Designing a minibinder against a bacterial cation transporter domain: a review of the interface

The site on this target poses a mixed chemical problem. A greasy, partly aromatic patch lies beside a cluster of acids, and several arginines sit close by. A binder therefore has to bury nonpolar surface while placing each charge opposite the right partner, because a charge that suits one part of the site will be repelled a short distance away.

The target, a cation transporter domain: MDYQILHTTLGRFRIRVPDLSNNPHYARRLDWLVASLDFVTDVRINVQTGSLIIHYEASEVLSGTLLENIFTAIRQASITEIPHSYLLFER
The starting minibinder, 68 residues long: LSVSEALDIIFRIAKERGLSAREAYKLNFSMKKSGLISKEVALEVLFRLRAMRDEFPKSAEEAAEEAQ

Backbone model:
Amino acid sequence: MDYQILHTTLGRFRIRVPDLSNNPHYARRLDWLVASLDFVTDVRINVQTGSLIIHYEASEVLSGTLLENIFTAIRQASITEIPHSYLLFER
Amino acid sequence: LSVSEALDIIFRIAKERGLSAREAYKLNFSMKKSGLISKEVALEVLFRLRAMRDEFPKSAEEAAEEAQ
Repeated sequence: MDYQILHTTLGRFRIRVPDLSNNPHYARRLDWLVASLDFVTDVRINVQTGSLIIHYEASEVLSGTLLENIFTAIRQASITEIPHSYLLFER
Repeated sequence: LSVSEALDIIFRIAKERGLSAREAYKLNFSMKKSGLISKEVALEVLFRLRAMRDEFPKSAEEAAEEAQ
């Protein structure tokens, strides 16, 4: 339900999302949604700590705009279906 | 460009220049931004690069980030 911005640096956000803890289905949906956002170069999720780490191209986007899109993805990941092909690239 | 063509280019450049996985992700983004690959291709390439990240040298930044 809630999230907390833990750390920001230029080109990187770290956000605690409690719903990520021990919820791998939610985590994969969130990973896909955030990776699909414009200007995002990489997404990492740590399900042990419930951490979402986003790398993005800071020269191309206002950080506040990207954060709003990330927050929307956090809320949408509970209801969004993802392409089956994404599930095939898990490691 | 296709997913496999983009991967070939990224790995060739990474081998020539000693790129880390992070630098390869940025290269993928640059190819998307320049129009060489579509958003859909770039997304699939990203997930493949993440799955193959152990084939890249680890940077000190990546090691520190994984410890967080």

The structures are computed models, and every change in binding described here is likewise a prediction, not a measurement.

In the starting model, the binder's helix 3 carries Leu43 and Phe47 to the target's greasy patch of Trp32, Ala35, Tyr86 and Phe89, while its Arg50 pairs with the target's Asp31 and Asp42. Helix 2 supplies Arg22, Tyr25, Phe29 and Lys33, facing the strand residues Thr41, Asp42 and His55 and the acids Glu57 and Glu60. Near the end of the binder, Glu65 and Glu66 pair with the target's Arg12 and Arg44. This design is the first baseline. Each round edits the current baseline, which changes only when an edited design surpasses it.

1. Round 1 combines Phe47→Leu + Glu65→Ser. On the binder's helix 3, Phe47 packs against the target's Trp32, Ala35, Tyr86 and Phe89; on helix 4, Glu65 forms a salt bridge with Arg12 and a hydrogen bond with His55. The pair is predicted to destabilize the complex, and the baseline stays. Neither new side chain can be placed reliably. Leucine lacks the aromatic ring and serine lacks the charge, so either loss may contribute, but the round cannot separate them.

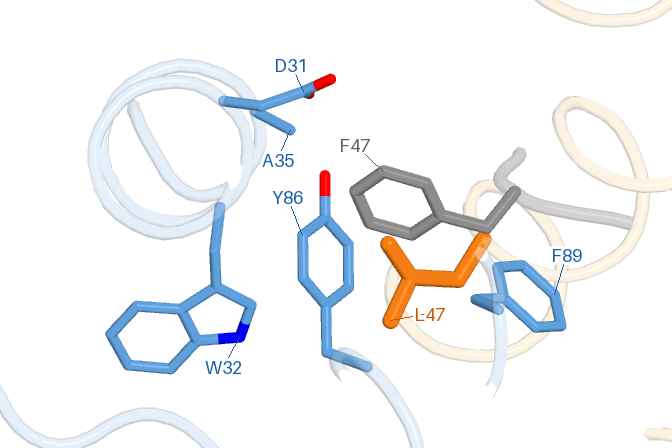
Close-up of Phe47→Leu, with the old side chain in gray, the new one in orange and the target's Asp31, Trp32, Ala35, Tyr86 and Phe89 in blue. Only one of the repeated predictions is pictured each time, with dashes for its possible hydrogen bonds; only those that persist from model to model count as bonds in the text.

2. Round 2 tests position 47 alone, with Phe47→Lys. The edit replaces the ring packed among Trp32, Ala35, Tyr86 and Phe89 with a flexible, charged chain. It is predicted to destabilize the complex, so the edit is dropped. The model finds no dependable position for Lys47. A likely reason is that a positive charge is a poor replacement for a ring in a largely nonpolar pocket.

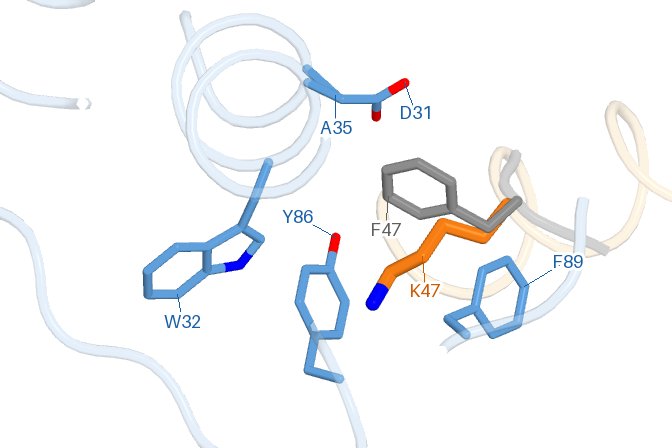
Close-up of Phe47→Lys beside the target's Asp31, Trp32, Ala35, Tyr86 and Phe89.

3. Round 3 moves one helical turn along, to Arg50→Tyr. In the baseline, Arg50 forms salt bridges with two target acids, Asp31 and Asp42. Replacing it is predicted to destabilize the complex strongly, and the baseline is unchanged. Tyr50 has no trustworthy placement. Tyrosine carries no positive charge to answer the two acids, which probably accounts for much of the loss.

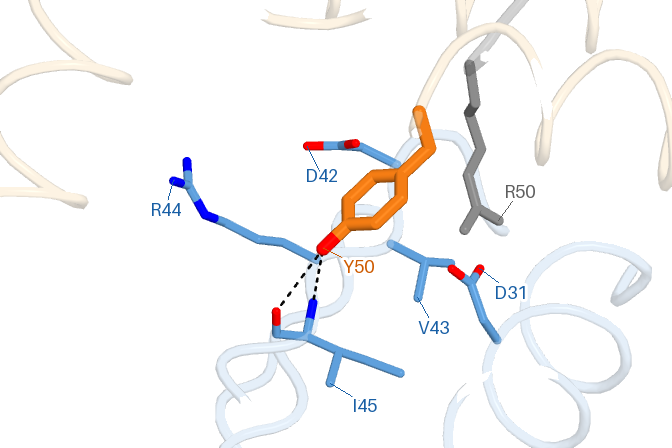
Close-up of Arg50→Tyr with the target's Asp31, Asp42, Val43, Arg44 and Ile45.

4. Round 4 returns to the greasy patch with Phe47→Ala, cutting the side chain that packs on Trp32, Ala35, Tyr86 and Phe89 down to a single methyl group. This too is predicted to destabilize the complex, and Phe47 remains. The pose around Ala47 is uncertain. Alanine is nonpolar but small, so the likely cost is lost buried surface.

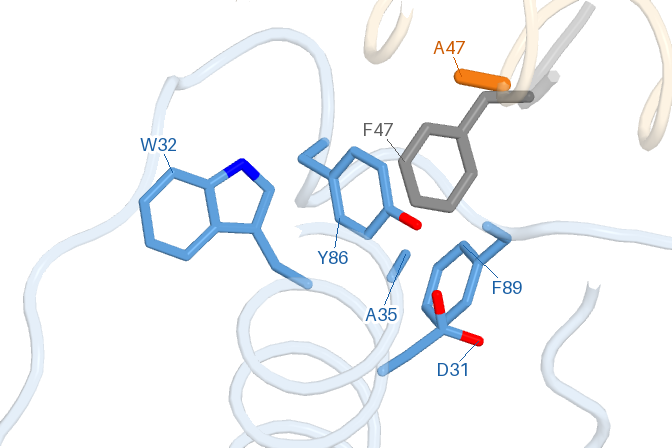
Close-up of Phe47→Ala with the target's Asp31, Trp32, Ala35, Tyr86 and Phe89.

5. Round 5 makes the edit Tyr25→Glu on helix 2, where Tyr25 packs against the target's Asp42. The variant is predicted to destabilize the complex by a wide margin, and it is not kept. No reliable contacts can be assigned to Glu25. Placing a negative charge near Asp42 would be expected to cause repulsion.

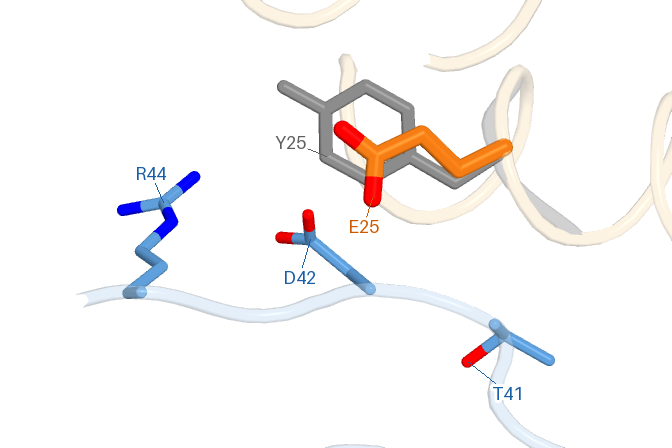
Close-up of Tyr25→Glu, the variant laid onto the earlier design's pose, with the target's Thr41, Asp42 and Arg44.

6. Round 6 is Arg53→Tyr. Arg53, on helix 3, sits close to the target's Arg44, a pairing of like charges. Binding is predicted to be about the same, so the baseline stands. Tyr53 now packs on Arg44, but elsewhere the binder's Arg22 loses its salt bridge with Asp42, Glu65 its hydrogen bond to His55, and Glu66 its salt bridge with Arg44. Relief from the like charge may be offset by these losses.

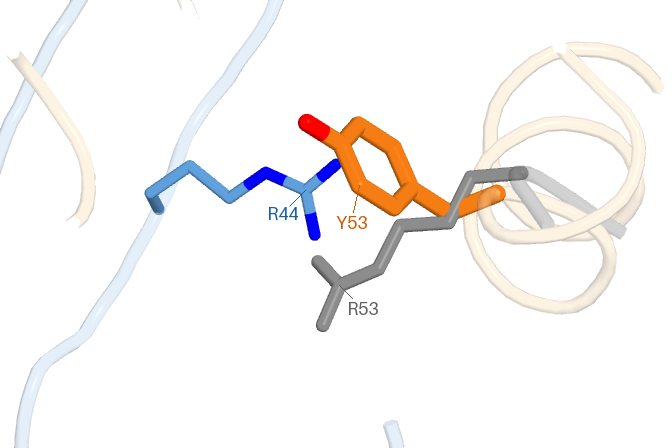
Close-up of Arg53→Tyr beside the target's Arg44.

7. Round 7 makes a conservative swap, Arg48→Lys, at a helix 3 position that only grazes the target's Phe89. The predicted effect is neutral, and the baseline carries on. Lys48 makes no lasting contact with the target. Since the positive charge is kept and little contact existed to lose, a flat result is unsurprising.

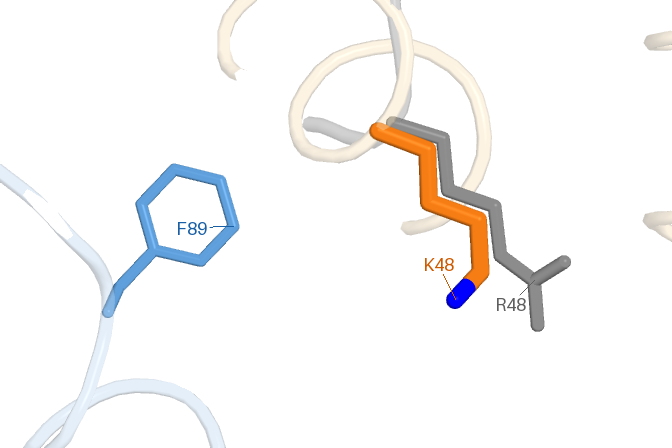
Close-up of Arg48→Lys with the target's Phe89.

8. Round 8 goes back to the arginine that bridges Asp31 and Asp42, now with Arg50→Pro. The edit is predicted to destabilize the complex severely, and it is rejected. Pro50 cannot be positioned with confidence. Proline removes the charge and also tends to disrupt a helix, so both effects may be at work.

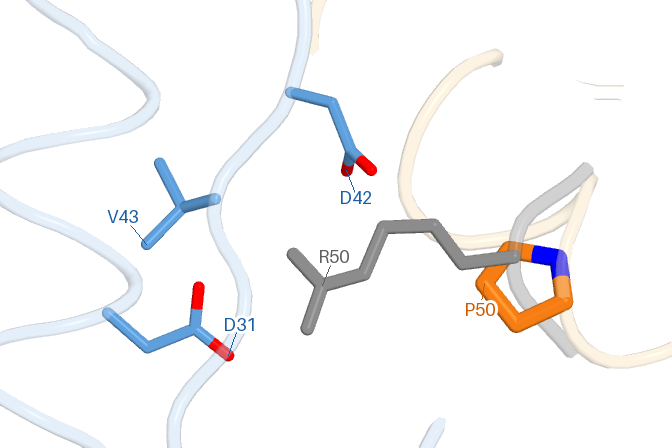
Close-up of Arg50→Pro, the variant laid onto the earlier design's pose, with the target's Asp31, Asp42 and Val43.

9. Round 9 joins Phe47→Met + Arg53→Lys. The first edit alters the residue packed on Trp32, Ala35, Tyr86 and Phe89; the second keeps a positive charge near the target's Arg44. Together they are predicted to destabilize the complex, leaving the baseline in place. Both new residues are poorly defined in the model. Methionine is greasy but not aromatic, which may matter here, though the lysine's share is unknown.

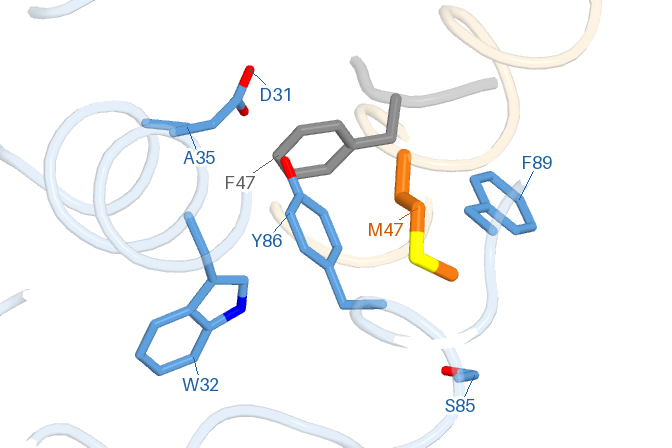
Close-up of Phe47→Met with the target's Asp31, Trp32, Ala35, Ser85, Tyr86 and Phe89.

10. Round 10 pairs Phe29→Val + Arg48→Met. Phe29, on helix 2, packs on the target's Phe39, Thr41 and Glu57, while Arg48 has only a marginal contact with Phe89. The combination is predicted to destabilize the complex and is set aside. Neither replacement settles into a clear position. Valine is much smaller than phenylalanine and would cover less of the target, a plausible but unisolated cause.

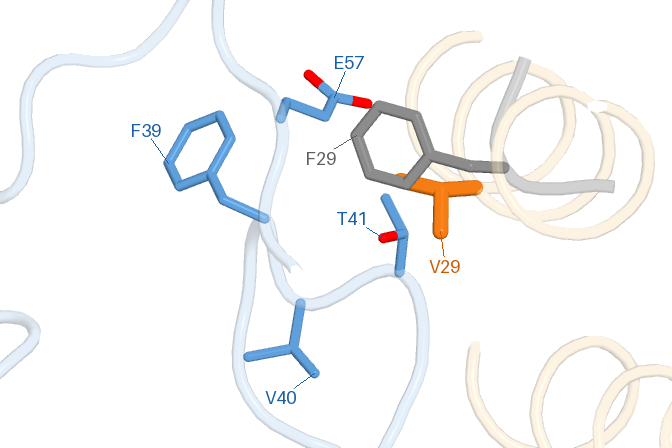
Close-up of Phe29→Val with the target's Phe39, Val40, Thr41 and Glu57.

11. Round 11 tries Leu43→Trp + Glu65→Thr. Leu43 packs on the target's Trp32, Ala35 and Ser36; Glu65 pairs with Arg12 and hydrogen-bonds to His55. The double edit is predicted to destabilize the complex, and the baseline holds. The model is unsure of both new side chains. Tryptophan may be too bulky for leucine's place, and threonine cannot supply the lost charge; the two effects remain tangled.

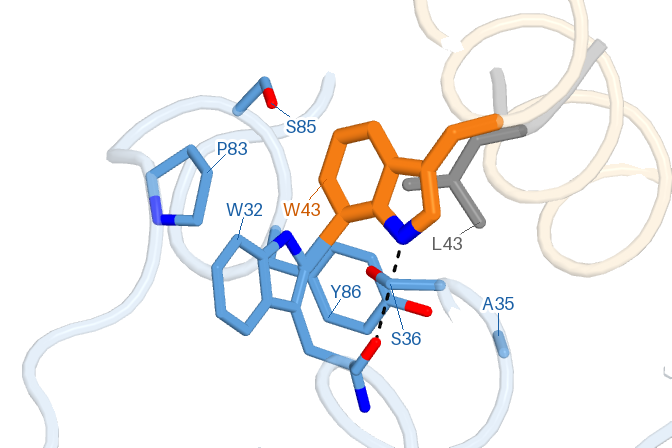
Close-up of Leu43→Trp with the target's Trp32, Ala35, Ser36, Pro83, Ser85 and Tyr86.

12. Round 12 reverses a charge with Lys32→Glu. In the baseline, Lys32 lies at the edge of helix 2's interface and has only slight contact with the target's Phe39. The reversal is predicted to destabilize the complex, so Lys32 is retained. Glu32 has no well-defined placement. The old contact is too slight to explain the result, but a new negative charge may be unwelcome near the target's acids.

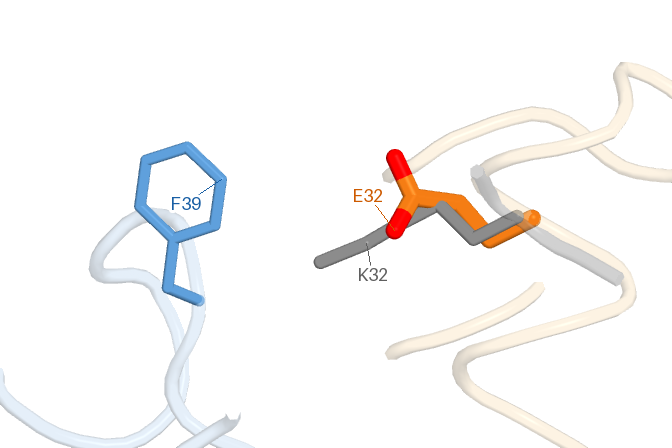
Close-up of Lys32→Glu beside the target's Phe39.

13. Round 13 combines Arg22→Leu + Phe47→Met. Arg22 forms a salt bridge with the target's Asp42 and packs on His55, though it also lies near the like-charged Arg44. Phe47 fills its usual place on Trp32, Ala35, Tyr86 and Phe89. The pair is predicted to destabilize the complex, and neither edit is adopted. Positions for both new residues are unclear. Loss of the charge pairing with Asp42 and of the aromatic ring could each contribute.

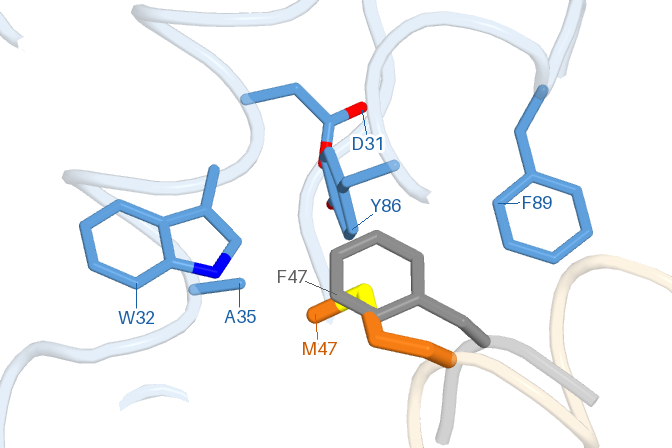
Close-up of Phe47→Met, here from the round with Arg22→Leu, with the target's Asp31, Trp32, Ala35, Tyr86 and Phe89.

14. Round 14 introduces Phe47→Asp + Glu65→Arg. One edit puts an acid in place of the ring on Trp32, Ala35, Tyr86 and Phe89; the other reverses the charge that pairs with the target's Arg12. The result is predicted to destabilize the complex heavily, and the baseline survives. Neither residue gains a credible set of contacts. An acid suits a greasy patch badly, and Arg65 would face Arg12 with like charge, but the damage cannot be divided between them.

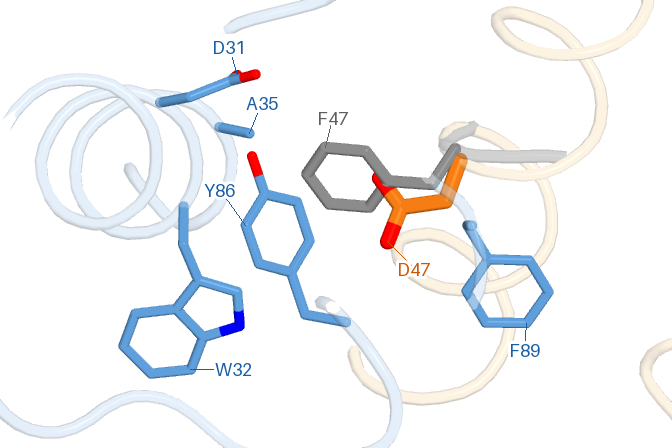
Close-up of Phe47→Asp, the variant laid onto the earlier design's pose, with the target's Asp31, Trp32, Ala35, Tyr86 and Phe89.

15. Round 15 asks whether a large aromatic can replace the arginine between Asp31 and Asp42: Arg50→Trp. It is predicted to destabilize the complex greatly, and Arg50 stays. Trp50 has no firm placement. Size does not appear to compensate for the missing positive charge.

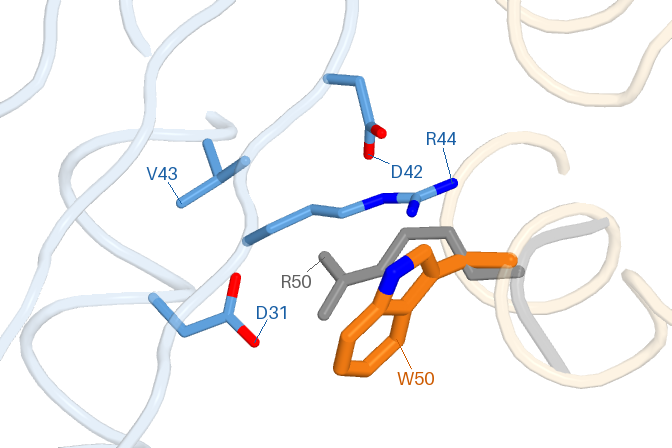
Close-up of Arg50→Trp, the variant laid onto the earlier design's pose, with the target's Asp31, Asp42, Val43 and Arg44.

16. Round 16 revisits helix 2 with Tyr25→Leu, replacing the tyrosine that packs on the target's Asp42. This edit is predicted to stabilize the complex, and the Leu25 design becomes the new baseline. Leu25 still packs on Asp42. Elsewhere, Arg50 exchanges its salt bridge with Asp42 for a hydrogen bond to the backbone of Val43, and Glu66 loses its salt bridge with Arg44. These contacts do not clearly explain the gain; a compact, uncharged side chain may simply fit better.

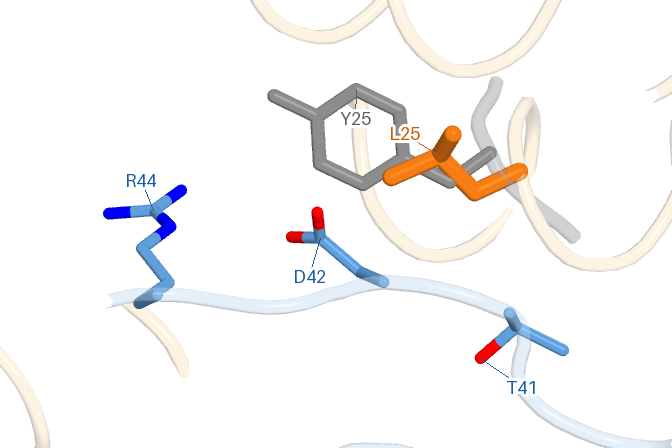
Close-up of Tyr25→Leu with the target's Thr41, Asp42 and Arg44.

17. Round 17, built on Leu25, combines Phe29→Asn + Arg53→Trp. Phe29 now packs on the target's Phe39, Thr41, Glu57 and Glu60, and Arg53 remains near Arg44. The pair is predicted to destabilize the complex dramatically, so the Leu25 baseline continues. Both replacements lack a dependable pose. Asparagine is small and polar where phenylalanine offered a broad nonpolar face, a likely contributor, although Trp53 may also do harm.

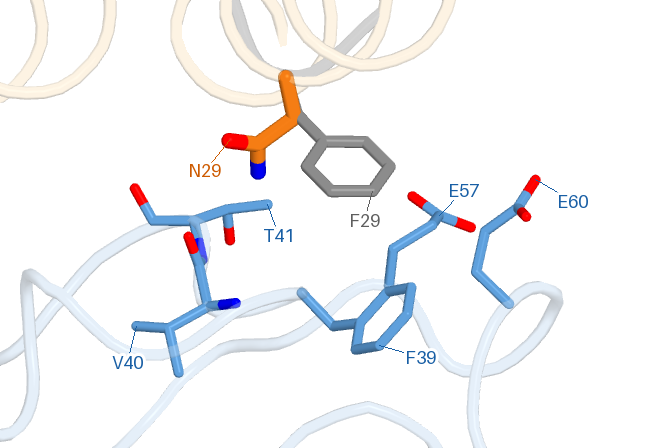
Close-up of Phe29→Asn, the variant laid onto the earlier design's pose, with the target's Phe39, Val40, Thr41, Glu57 and Glu60.

18. Round 18 tests Arg50→Val. In this baseline, Arg50 forms a salt bridge with the target's Asp31 and a hydrogen bond to the backbone of Val43. Its loss is predicted to destabilize the complex profoundly, and the edit is discarded. Val50 cannot be placed with assurance. Valine can neither pair with the acid nor make that side-chain hydrogen bond.

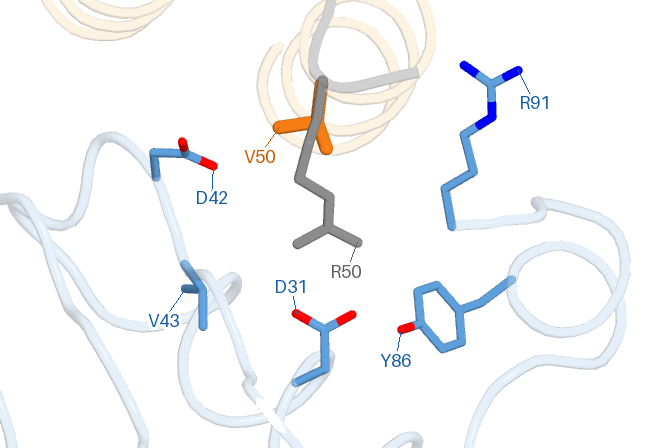
Close-up of Arg50→Val, the variant laid onto the earlier design's pose, with the target's Asp31, Asp42, Val43, Tyr86 and Arg91.

19. Round 19 makes Lys26→Arg + Leu46→Lys. Lys26, on helix 2, has no lasting contact with the target, while Leu46, on helix 3, packs on Thr41. Together the edits are predicted to stabilize the complex by a large margin, and they are carried forward. Arg26 forms a salt bridge with Glu57, and Lys46 hydrogen-bonds to the backbone of Ala35, Leu37 and Val40. Leu25 also packs on Thr41, Lys32 pairs with Asp38, and Lys33 packs on Glu60; in exchange, Phe29 loses Thr41 and Leu43 loses Ala35. The new polar contacts plausibly outweigh those losses, but the edits' separate shares are unknown.

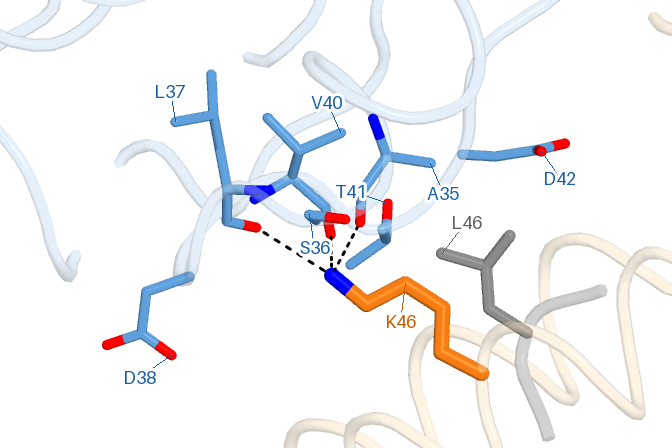
Close-up of Leu46→Lys with the target's Ala35, Ser36, Leu37, Asp38, Val40, Thr41 and Asp42.

The best design overall is this last one, which carries Leu25, Arg26 and Lys46 and is predicted to bind far better than the start: LSVSEALDIIFRIAKERGLSAREALRLNFSMKKSGLISKEVALEVKFRLRAMRDEFPKSAEEAAEEAQ

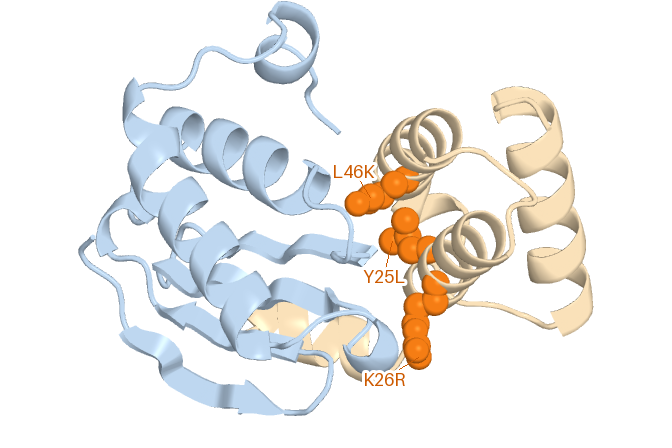
The whole final complex, with the target in pale blue, the binder in pale orange and the side chains that differ from the start as orange spheres.

What this target wants from a binder, as far as the predictions show, is an aromatic anchor surrounded by well-matched charges. At position 47 they favor phenylalanine against Trp32, Ala35 and Tyr86: lysine and alanine each fail alone, and leucine, methionine and aspartate fail in combinations. Position 50 gives the clearest lesson. It calls for arginine facing Asp31 and Asp42, since tyrosine, proline, tryptophan and valine all cost a great deal.

On helix 2, position 25 favors a compact nonpolar residue and disfavors an acid beside Asp42. Phenylalanine looks useful at 29, though its replacements were tested only alongside other edits. Positive charge is favored at 32, and probably at 26, where arginine reaches Glu57. Lysine at 46 appears well suited to the exposed backbone near Ala35, Leu37 and Val40, but it was tested only together with Arg26. Glutamate at 65 matches Arg12, and its replacements always came with a second edit, so its importance is likely but not isolated. Positions 48 and 53 tolerate at least one substitution each, lysine and tyrosine respectively.

The predictions advise against acids facing the target's acidic cluster, charged or shortened side chains in the greasy patch, and any trade of Arg50 for bulk alone.